User: The target is the Ig-like domain-containing protein from Rhabditida, and the binder is a small helical protein. These are the sequences.
Target: MEDGSSPSRRPYIRLTSFLNNVTKNAGDEVRFKCEAAGNPLPLQFSWLKNHAPVEKNRKTKIKNREYWSRLVITDLEVLDSGYYQCVVSNSFASVNTTAVLRN
Starting design, the first working design: SEEELQRALDEFVGELLGDDASASQREVKKQFIREEFEQVAGAGAEAIRFLTKHFSDVTDMSAATIRRNLEVVLAAFLAAQQ

Predicted complex (target, then binder):
Amino acid sequence: MEDGSSPSRRPYIRLTSFLNNVTKNAGDEVRFKCEAAGNPLPLQFSWLKNHAPVEKNRKTKIKNREYWSRLVITDLEVLDSGYYQCVVSNSFASVNTTAVLRN
Amino acid sequence: SEEELQRALDEFVGELLGDDASASQREVKKQFIREEFEQVAGAGAEAIRFLTKHFSDVTDMSAATIRRNLEVVLAAFLAAQQ
């Protein structure tokens, strides 16, 4: 790879969206969507709440696709408030975006 | 011609993201598209193929509709470089 490959083949990773802070009421739902592009593929998505992995359970769902991931939390409670982060990585690097959910 | 590029980007990204997206989220998408066309000078078809794959994955818009809009944006982009 060090042989002067064309510039269009350089590895990279970037966000193509970012998370926004949100304020919600109890019982509402929130949808966070994280979008990225990069080379090489695949992209790996992970979600953190307050620096720890988000638990996938009955009210918390994560969907992953080639260029995006979506975190949905239903039936919001005060304890769902916190800092939510999407981390996107490939073999080259990682990037992230963070937002605050206030209930 | 730069005005035509901005209008084409605004129209496509507006349709792509809808009314609920923030101005800054729209700007991120517009910059992404512009940078892809700048990066692949003389190879707009490859940029359209990549962007069509990407936007087909991240939205519900059909690949045909995405490609048609991107062809309009590419034409405006090339015109803006004169």
Everything discussed here about structure or binding is a computed prediction; nothing has been measured. The first mutant combines S24T, K29R and Q39L. In the working design, K29 uses its side chain to H-bond the target's T16 backbone and forms a salt bridge with the target's E35. S24 and Q39 have no steady target contact. What's the likely effect of the three swaps together?

Advisor: Likely a loss in binding, so none of them is kept. The model can't place this mutant with confidence, so there are no new contacts to read. Arginine keeps lysine's positive charge, so lost charge at 29 doesn't explain the result, and the swaps can't be told apart.

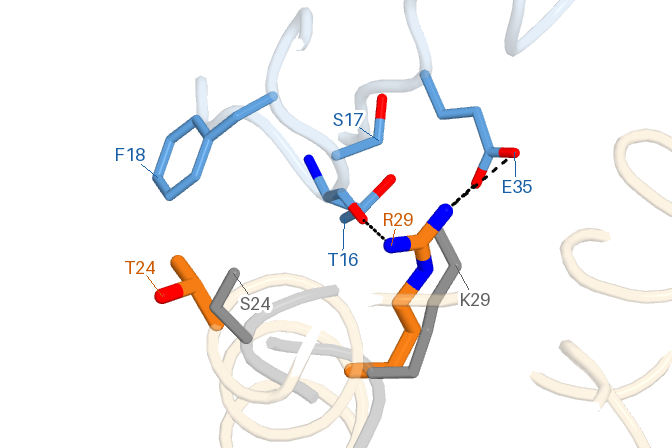
Close-up of S24T and K29R near the target's T16, S17, F18 and E35, with the old side chains in gray, the new ones in orange and the target's residues in blue. The close-ups each come from a single predicted structure, whose polar contacts are dashed; only those that persist from model to model count as bonds in the text.

User: Next, E35R with E36F. On the binder, E35 forms a salt bridge with the target's R14, while its neighbor E36 makes only slight contact with the target's Y12. Does this pair weaken the interaction between the binder and the target?

Advisor: Yes, it's predicted to weaken it, and the working design stays as it was. The mutant's pose is too uncertain to give contacts. A plausible reason is charge: R35 would bring a positive side chain to a spot where the target already has one, R14. The part played by F36 is unknown.

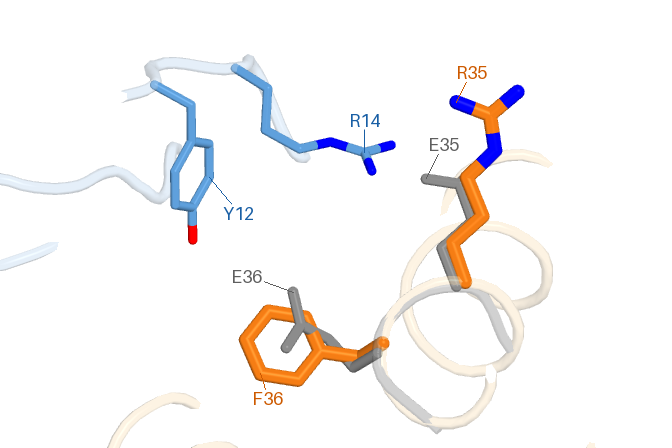
Close-up of E35R and E36F laid onto the earlier design's pose, with the target's Y12 and R14.

User: Now a single swap, D57E. The D57 side chain H-bonds the backbone of the target's Y67 and packs against that residue, and D57's own backbone H-bonds W68 of the target. Is D57E an upgrade over the working design for binding?

Advisor: No, it's a predicted downgrade, and D57 stays. Again the model offers no reliable pose. The charge is the same in both residues, so the likely problem is size: glutamate is longer than aspartate and may not fit the same place against Y67.

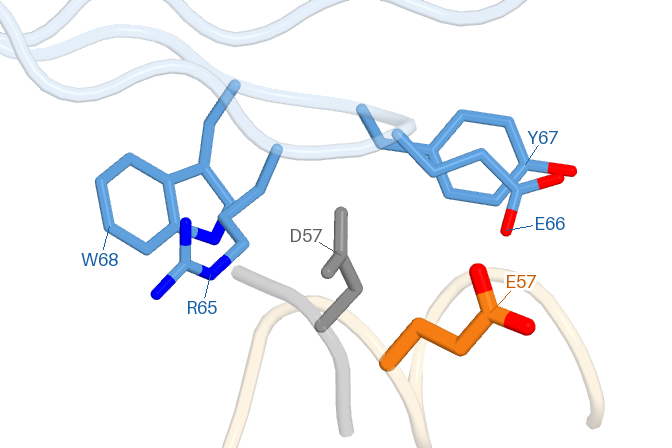
Close-up of D57E beside the target's R65, E66, Y67 and W68.

User: Same position, different chemistry: D57R, with the same D57 contacts at stake. If it were adopted, would it be worth keeping for binding purposes?

Advisor: No, binding is expected to decline with it, so D57 remains. The pose is unresolved here too. Arginine is both larger than aspartate and opposite in charge, and either change could cost the contacts that D57 makes.

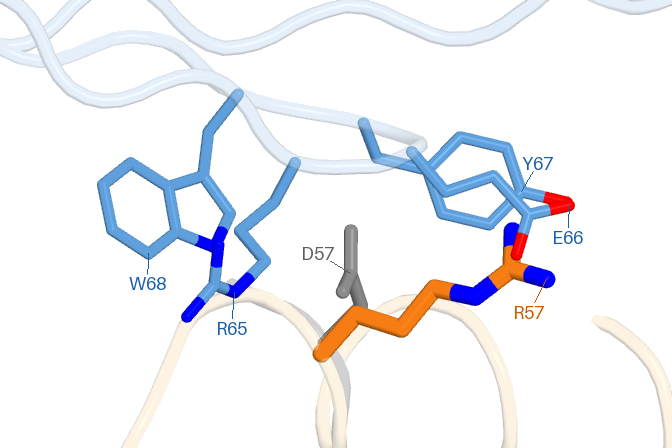
Close-up of D57R laid onto the earlier design's pose, near the target's R65, E66, Y67 and W68.

User: The next mutant pairs E36L with D57E. E36 still has only its slight contact with the target's Y12, and D57 still holds Y67 and W68. What's the likely effect?

Advisor: Likely a loss in binding, and neither swap is carried forward. The model settles on no dependable placement. D57E alone was already predicted to hurt this same working design, so it may account for the loss here. That leaves the effect of L36 open.

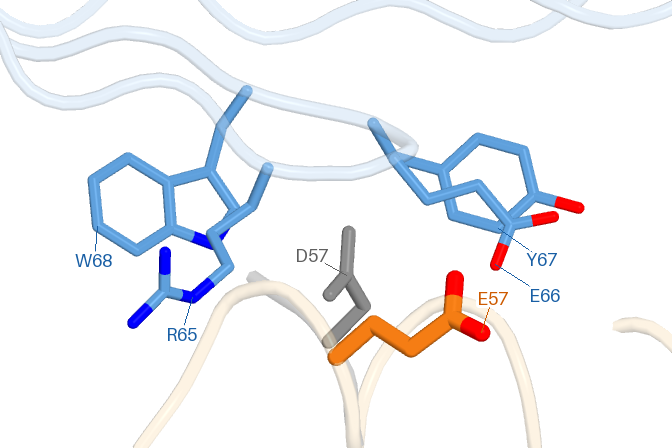
Close-up of D57E, from the mutant that also carries E36L, laid onto the earlier design's pose near the target's R65, E66, Y67 and W68.

User: Then S22T with F32M. S22 lightly touches the target's N20 from a loop. F32, on helix 2, packs against the target's R14, T16 and A37. Do these swaps weaken the interaction?

Advisor: Yes, a weaker interaction is predicted, and both positions keep their residues. No trustworthy contacts are available for the mutant. Methionine is greasy like phenylalanine but lacks the flat aromatic ring, which may matter at 32, though T22 came along and can't be ruled out.

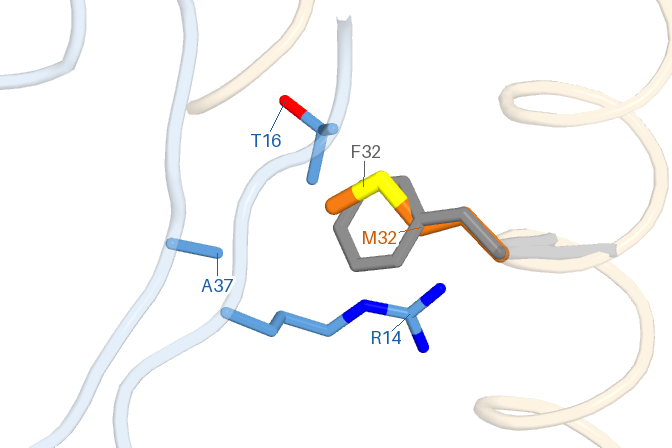
Close-up of F32M laid onto the earlier design's pose, with the target's R14, T16 and A37.

User: Three swaps on helix 2 now: E35D, F37Y and Q39R. E35 has its salt bridge with the target's R14, while F37 and Q39 have no steady contact with the target. Is this mutant an upgrade over the working design?

Advisor: Yes, it's a predicted upgrade, and D35, Y37 and R39 all join the working design. D35 keeps the salt bridge with R14, and Y37 still has no steady contact. R39 is what looks different: its side chain H-bonds the backbone of the target's S8 and packs on that residue. The longer, charged side chain probably helps by reaching the target, but the three swaps arrived together, so the credit can't be assigned.

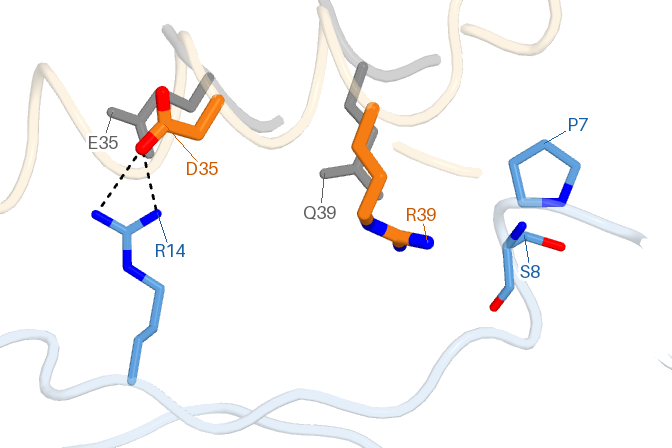
Close-up of E35D and Q39R near the target's P7, S8 and R14.

User: On that new working design, take H54F. H54, on helix 3, H-bonds the target's T16 and packs on T16 and Y67. If the swap were adopted, would it be worth keeping?

Advisor: Yes, binding is predicted to improve by a large margin, and F54 is carried forward. It gives up the H-bond but packs on T16, Y67 and also A37. Elsewhere, the binder's E36 gains a salt bridge with the target's R9, and R39 packs on R9 despite their like charges. The likely reason is that a greasy aromatic ring suits this surface better than histidine's more polar one.

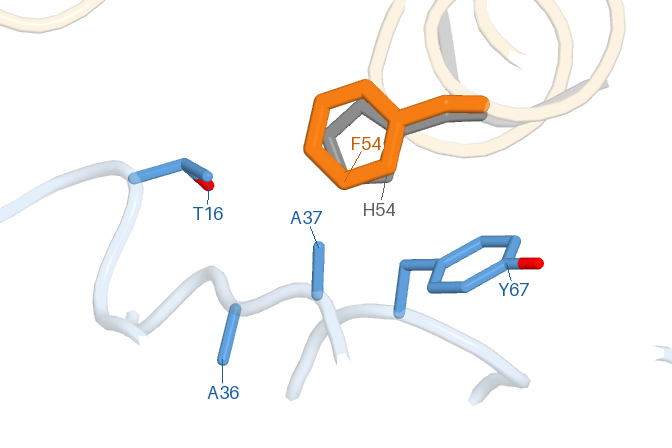
Close-up of H54F with the target's T16, A36, A37 and Y67.

User: Next, F32W with E36W. F32 packs on the target's R14, T16 and A37, and E36 now has its salt bridge with R9. What's the likely effect of two tryptophans here?

Advisor: Likely a large loss in binding, so F32 and E36 stay. The model gives no firm pose. W36 has no negative charge to pair with R9, and tryptophan is bulkier than phenylalanine at 32. Either could be to blame, and the pair doesn't separate them.

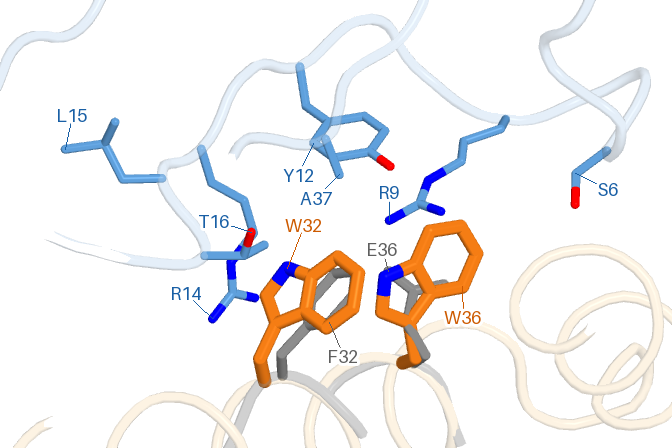
Close-up of F32W and E36W laid onto the earlier design's pose, with the target's S6, R9, Y12, R14, L15, T16 and A37.

User: How about D35E with E46V? D35 forms the salt bridge with the target's R14, and E46 on helix 3 packs on the target's S6. Does this mutant weaken the interaction?

Advisor: Yes, it's predicted to weaken it, and the working design is unchanged. E35 still bridges to R14, but V46 has no steady target contact. The contacts of E36 and R39 with the target's R9 disappear as well. Valine is shorter than glutamate and uncharged, which probably explains the lost contact at 46, though D35E could also contribute to the result.

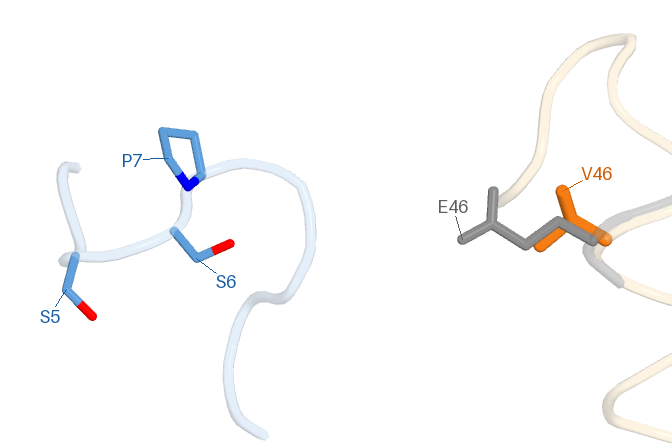
Close-up of E46V near the target's S5, S6 and P7.

User: Now two tyrosines, F32Y and F54Y. F32 packs on the target's R14, T16 and A37, while F54 packs on T16, A37 and Y67. Is this an upgrade over the working design?

Advisor: No, it's a predicted downgrade, and a large one, so both phenylalanines stay. Yet both tyrosines keep the packing of the residues they replace, and Y54 adds an H-bond to T16. Around them, E36 trades its salt bridge with R9 for an H-bond to Y12, R39 H-bonds the S8 backbone, and Q25 loses its side-chain H-bond to the backbone of F18. These mixed changes don't clearly explain so large a drop. One possibility is that the added hydroxyls are poorly suited to a greasy contact.

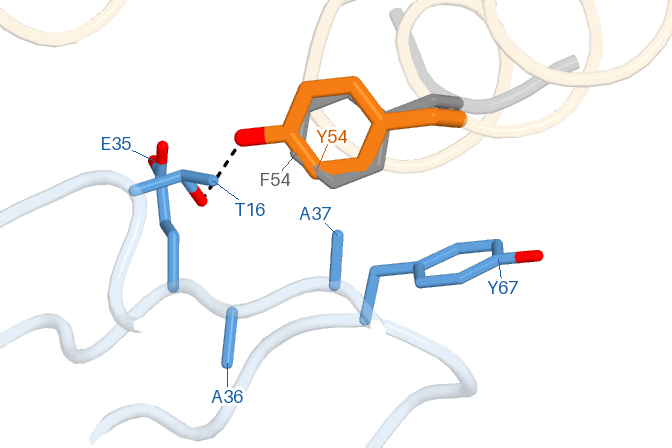
Close-up of F54Y with the target's T16, E35, A36, A37 and Y67.

User: D57E again, this time on the working design that carries F54. D57 still H-bonds the Y67 backbone through its side chain, packs on Y67, and H-bonds W68 through its own backbone. If adopted, would the swap be worth keeping?

Advisor: No, binding is predicted to decline sharply, and D57 stays. This time the pose can be read. E57 keeps the packing on Y67 and the backbone H-bond to W68, but loses the side-chain H-bond to Y67 and sits close to the target's E66, a like charge. F50 and F54 pick up some packing, while V58 loses its packing on Y67, and E36 and R39 lose contacts with R9. The longer acid likely gives up a good H-bond and gains a repulsion.

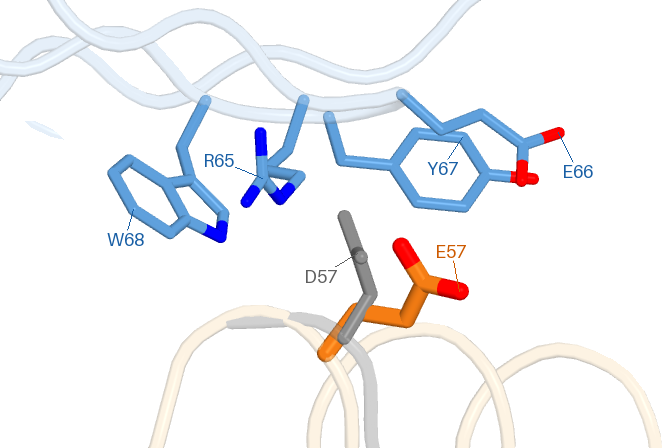
Close-up of D57E in the design carrying F54, with the target's R65, E66, Y67 and W68.

User: Then S24E with D57I. S24 now packs on the target's F18, and D57 has the contacts just described. What's the likely effect?

Advisor: Likely a large loss in binding, with neither swap kept. E24 still packs on F18. I57 keeps its packing on Y67 and the backbone H-bond to W68, but its greasy side chain can't make the H-bond that D57 made to the Y67 backbone. That is a plausible cause, though S24E came with it, and the contacts of E36 and R39 with R9 are lost too.

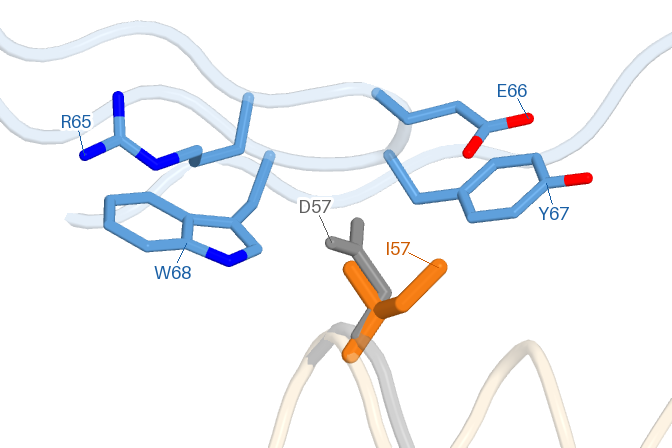
Close-up of D57I with the target's R65, E66, Y67 and W68.

User: A41G is next, in a loop, where A41 has no steady contact with the target. Does it weaken the interaction?

Advisor: No, the interaction is predicted to tighten, and G41 joins the working design. G41 doesn't touch the target either, so the contacts don't explain the gain. Glycine is more flexible than alanine, and that may let the loop settle better, but this is only a guess.

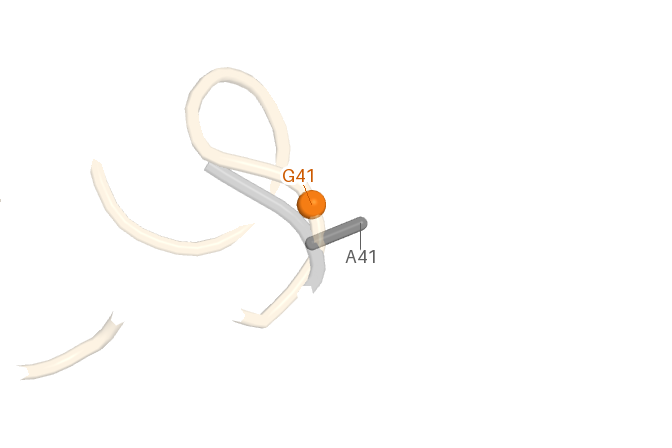
Close-up of A41G, where no target residue is close enough to be drawn.

User: With G41 in place, consider D57E once more. D57 has the same contacts with Y67 and W68. Is it an upgrade now?

Advisor: No, it's still a predicted downgrade, so D57 is retained. E57 again packs on Y67 and keeps the backbone H-bond to W68, and again it loses the side-chain H-bond and sits near E66. V58 loses its packing on Y67, while R39 gains packing on S8. The same explanation fits: the acid is right in charge but probably too long.

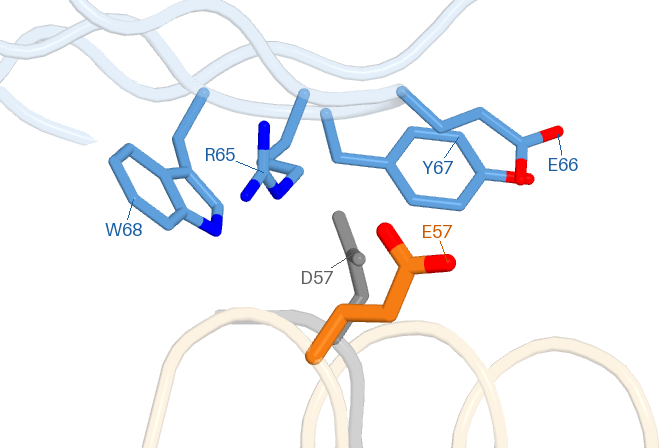
Close-up of D57E in the design carrying G41, with the target's R65, E66, Y67 and W68.

User: The next mutant has Q25N and V58T. Q25 makes slight contact with the target's F18 and N20. V58 H-bonds K33 through its backbone and packs on the target's E35, Y67 and W68. If adopted, would the pair be worth keeping?

Advisor: Yes, binding is predicted to improve, and N25 and T58 are both carried forward. N25 packs on S17, and its side chain H-bonds the F18 backbone. T58 keeps every contact V58 had. Nearby, S22 H-bonds N20, and F54 also packs on A36. The shorter amide at 25 may simply fit better, but the swaps weren't separated, so T58 may share the credit.

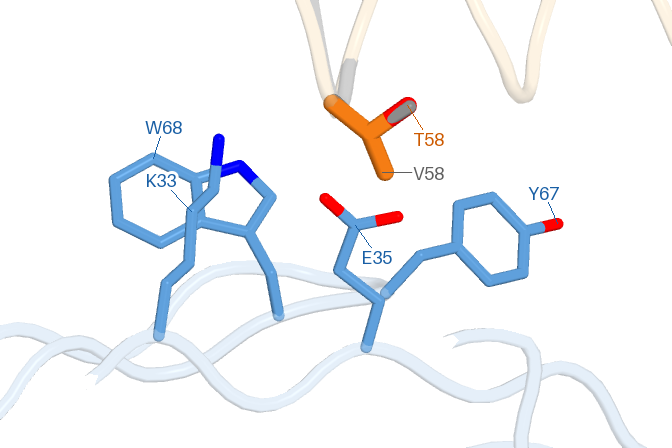
Close-up of V58T with the target's K33, E35, Y67 and W68.

User: So which design is the best overall?

Advisor: The working design as it now stands, with E35D, F37Y, Q39R, H54F, A41G, Q25N and V58T. It is predicted to bind far better than the starting design, with a confidently modelled interface.
Final design: SEEELQRALDEFVGELLGDDASASNREVKKQFIRDEYERVGGAGAEAIRFLTKFFSDTTDMSAATIRRNLEVVLAAFLAAQQ

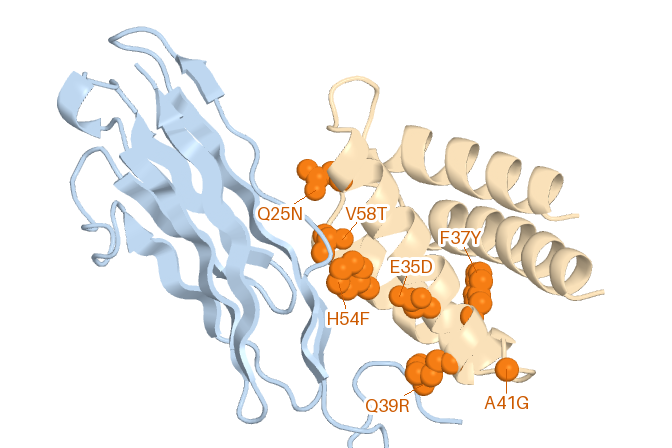
The whole final complex, with the target in pale blue, the binder in pale orange and the side chains that differ from the start as orange spheres.

User: What does this target want from a binder, then?

Advisor: The predictions favor two helices with distinct jobs. On helix 3, position 57 gives the clearest lesson: keep aspartate, short and acidic, to H-bond the Y67 backbone. Glutamate and arginine each lose on their own, and isoleucine loses in company. Position 54 favors phenylalanine against T16, A36, A37 and Y67. Its gain over histidine was isolated, while the case against tyrosine rests on a paired mutant.

On helix 2, position 32 also appears to want phenylalanine. Methionine, tryptophan and tyrosine all came with losses, though never alone. Charge should complement the target: an acid at 35 for R14, E36 for R9, and K29 for the target's E35. Arginine at 35 and uncharged residues at 36 appeared only in losing mutants, always alongside other swaps. R39 came in with a gain and reaches the E2 backbone in the final model, but it also sits near R9, a like charge.

At the edges, N25 reaches the F18 backbone, T58 packs on E35, Y67 and W68, and E46 contacts M1 and E2. The support for these three is weaker, since each was tested only in a pair. G41 is a reminder that a residue can help without touching the target. What the predictions advise against most firmly is lengthening the acid at 57 or reversing its charge.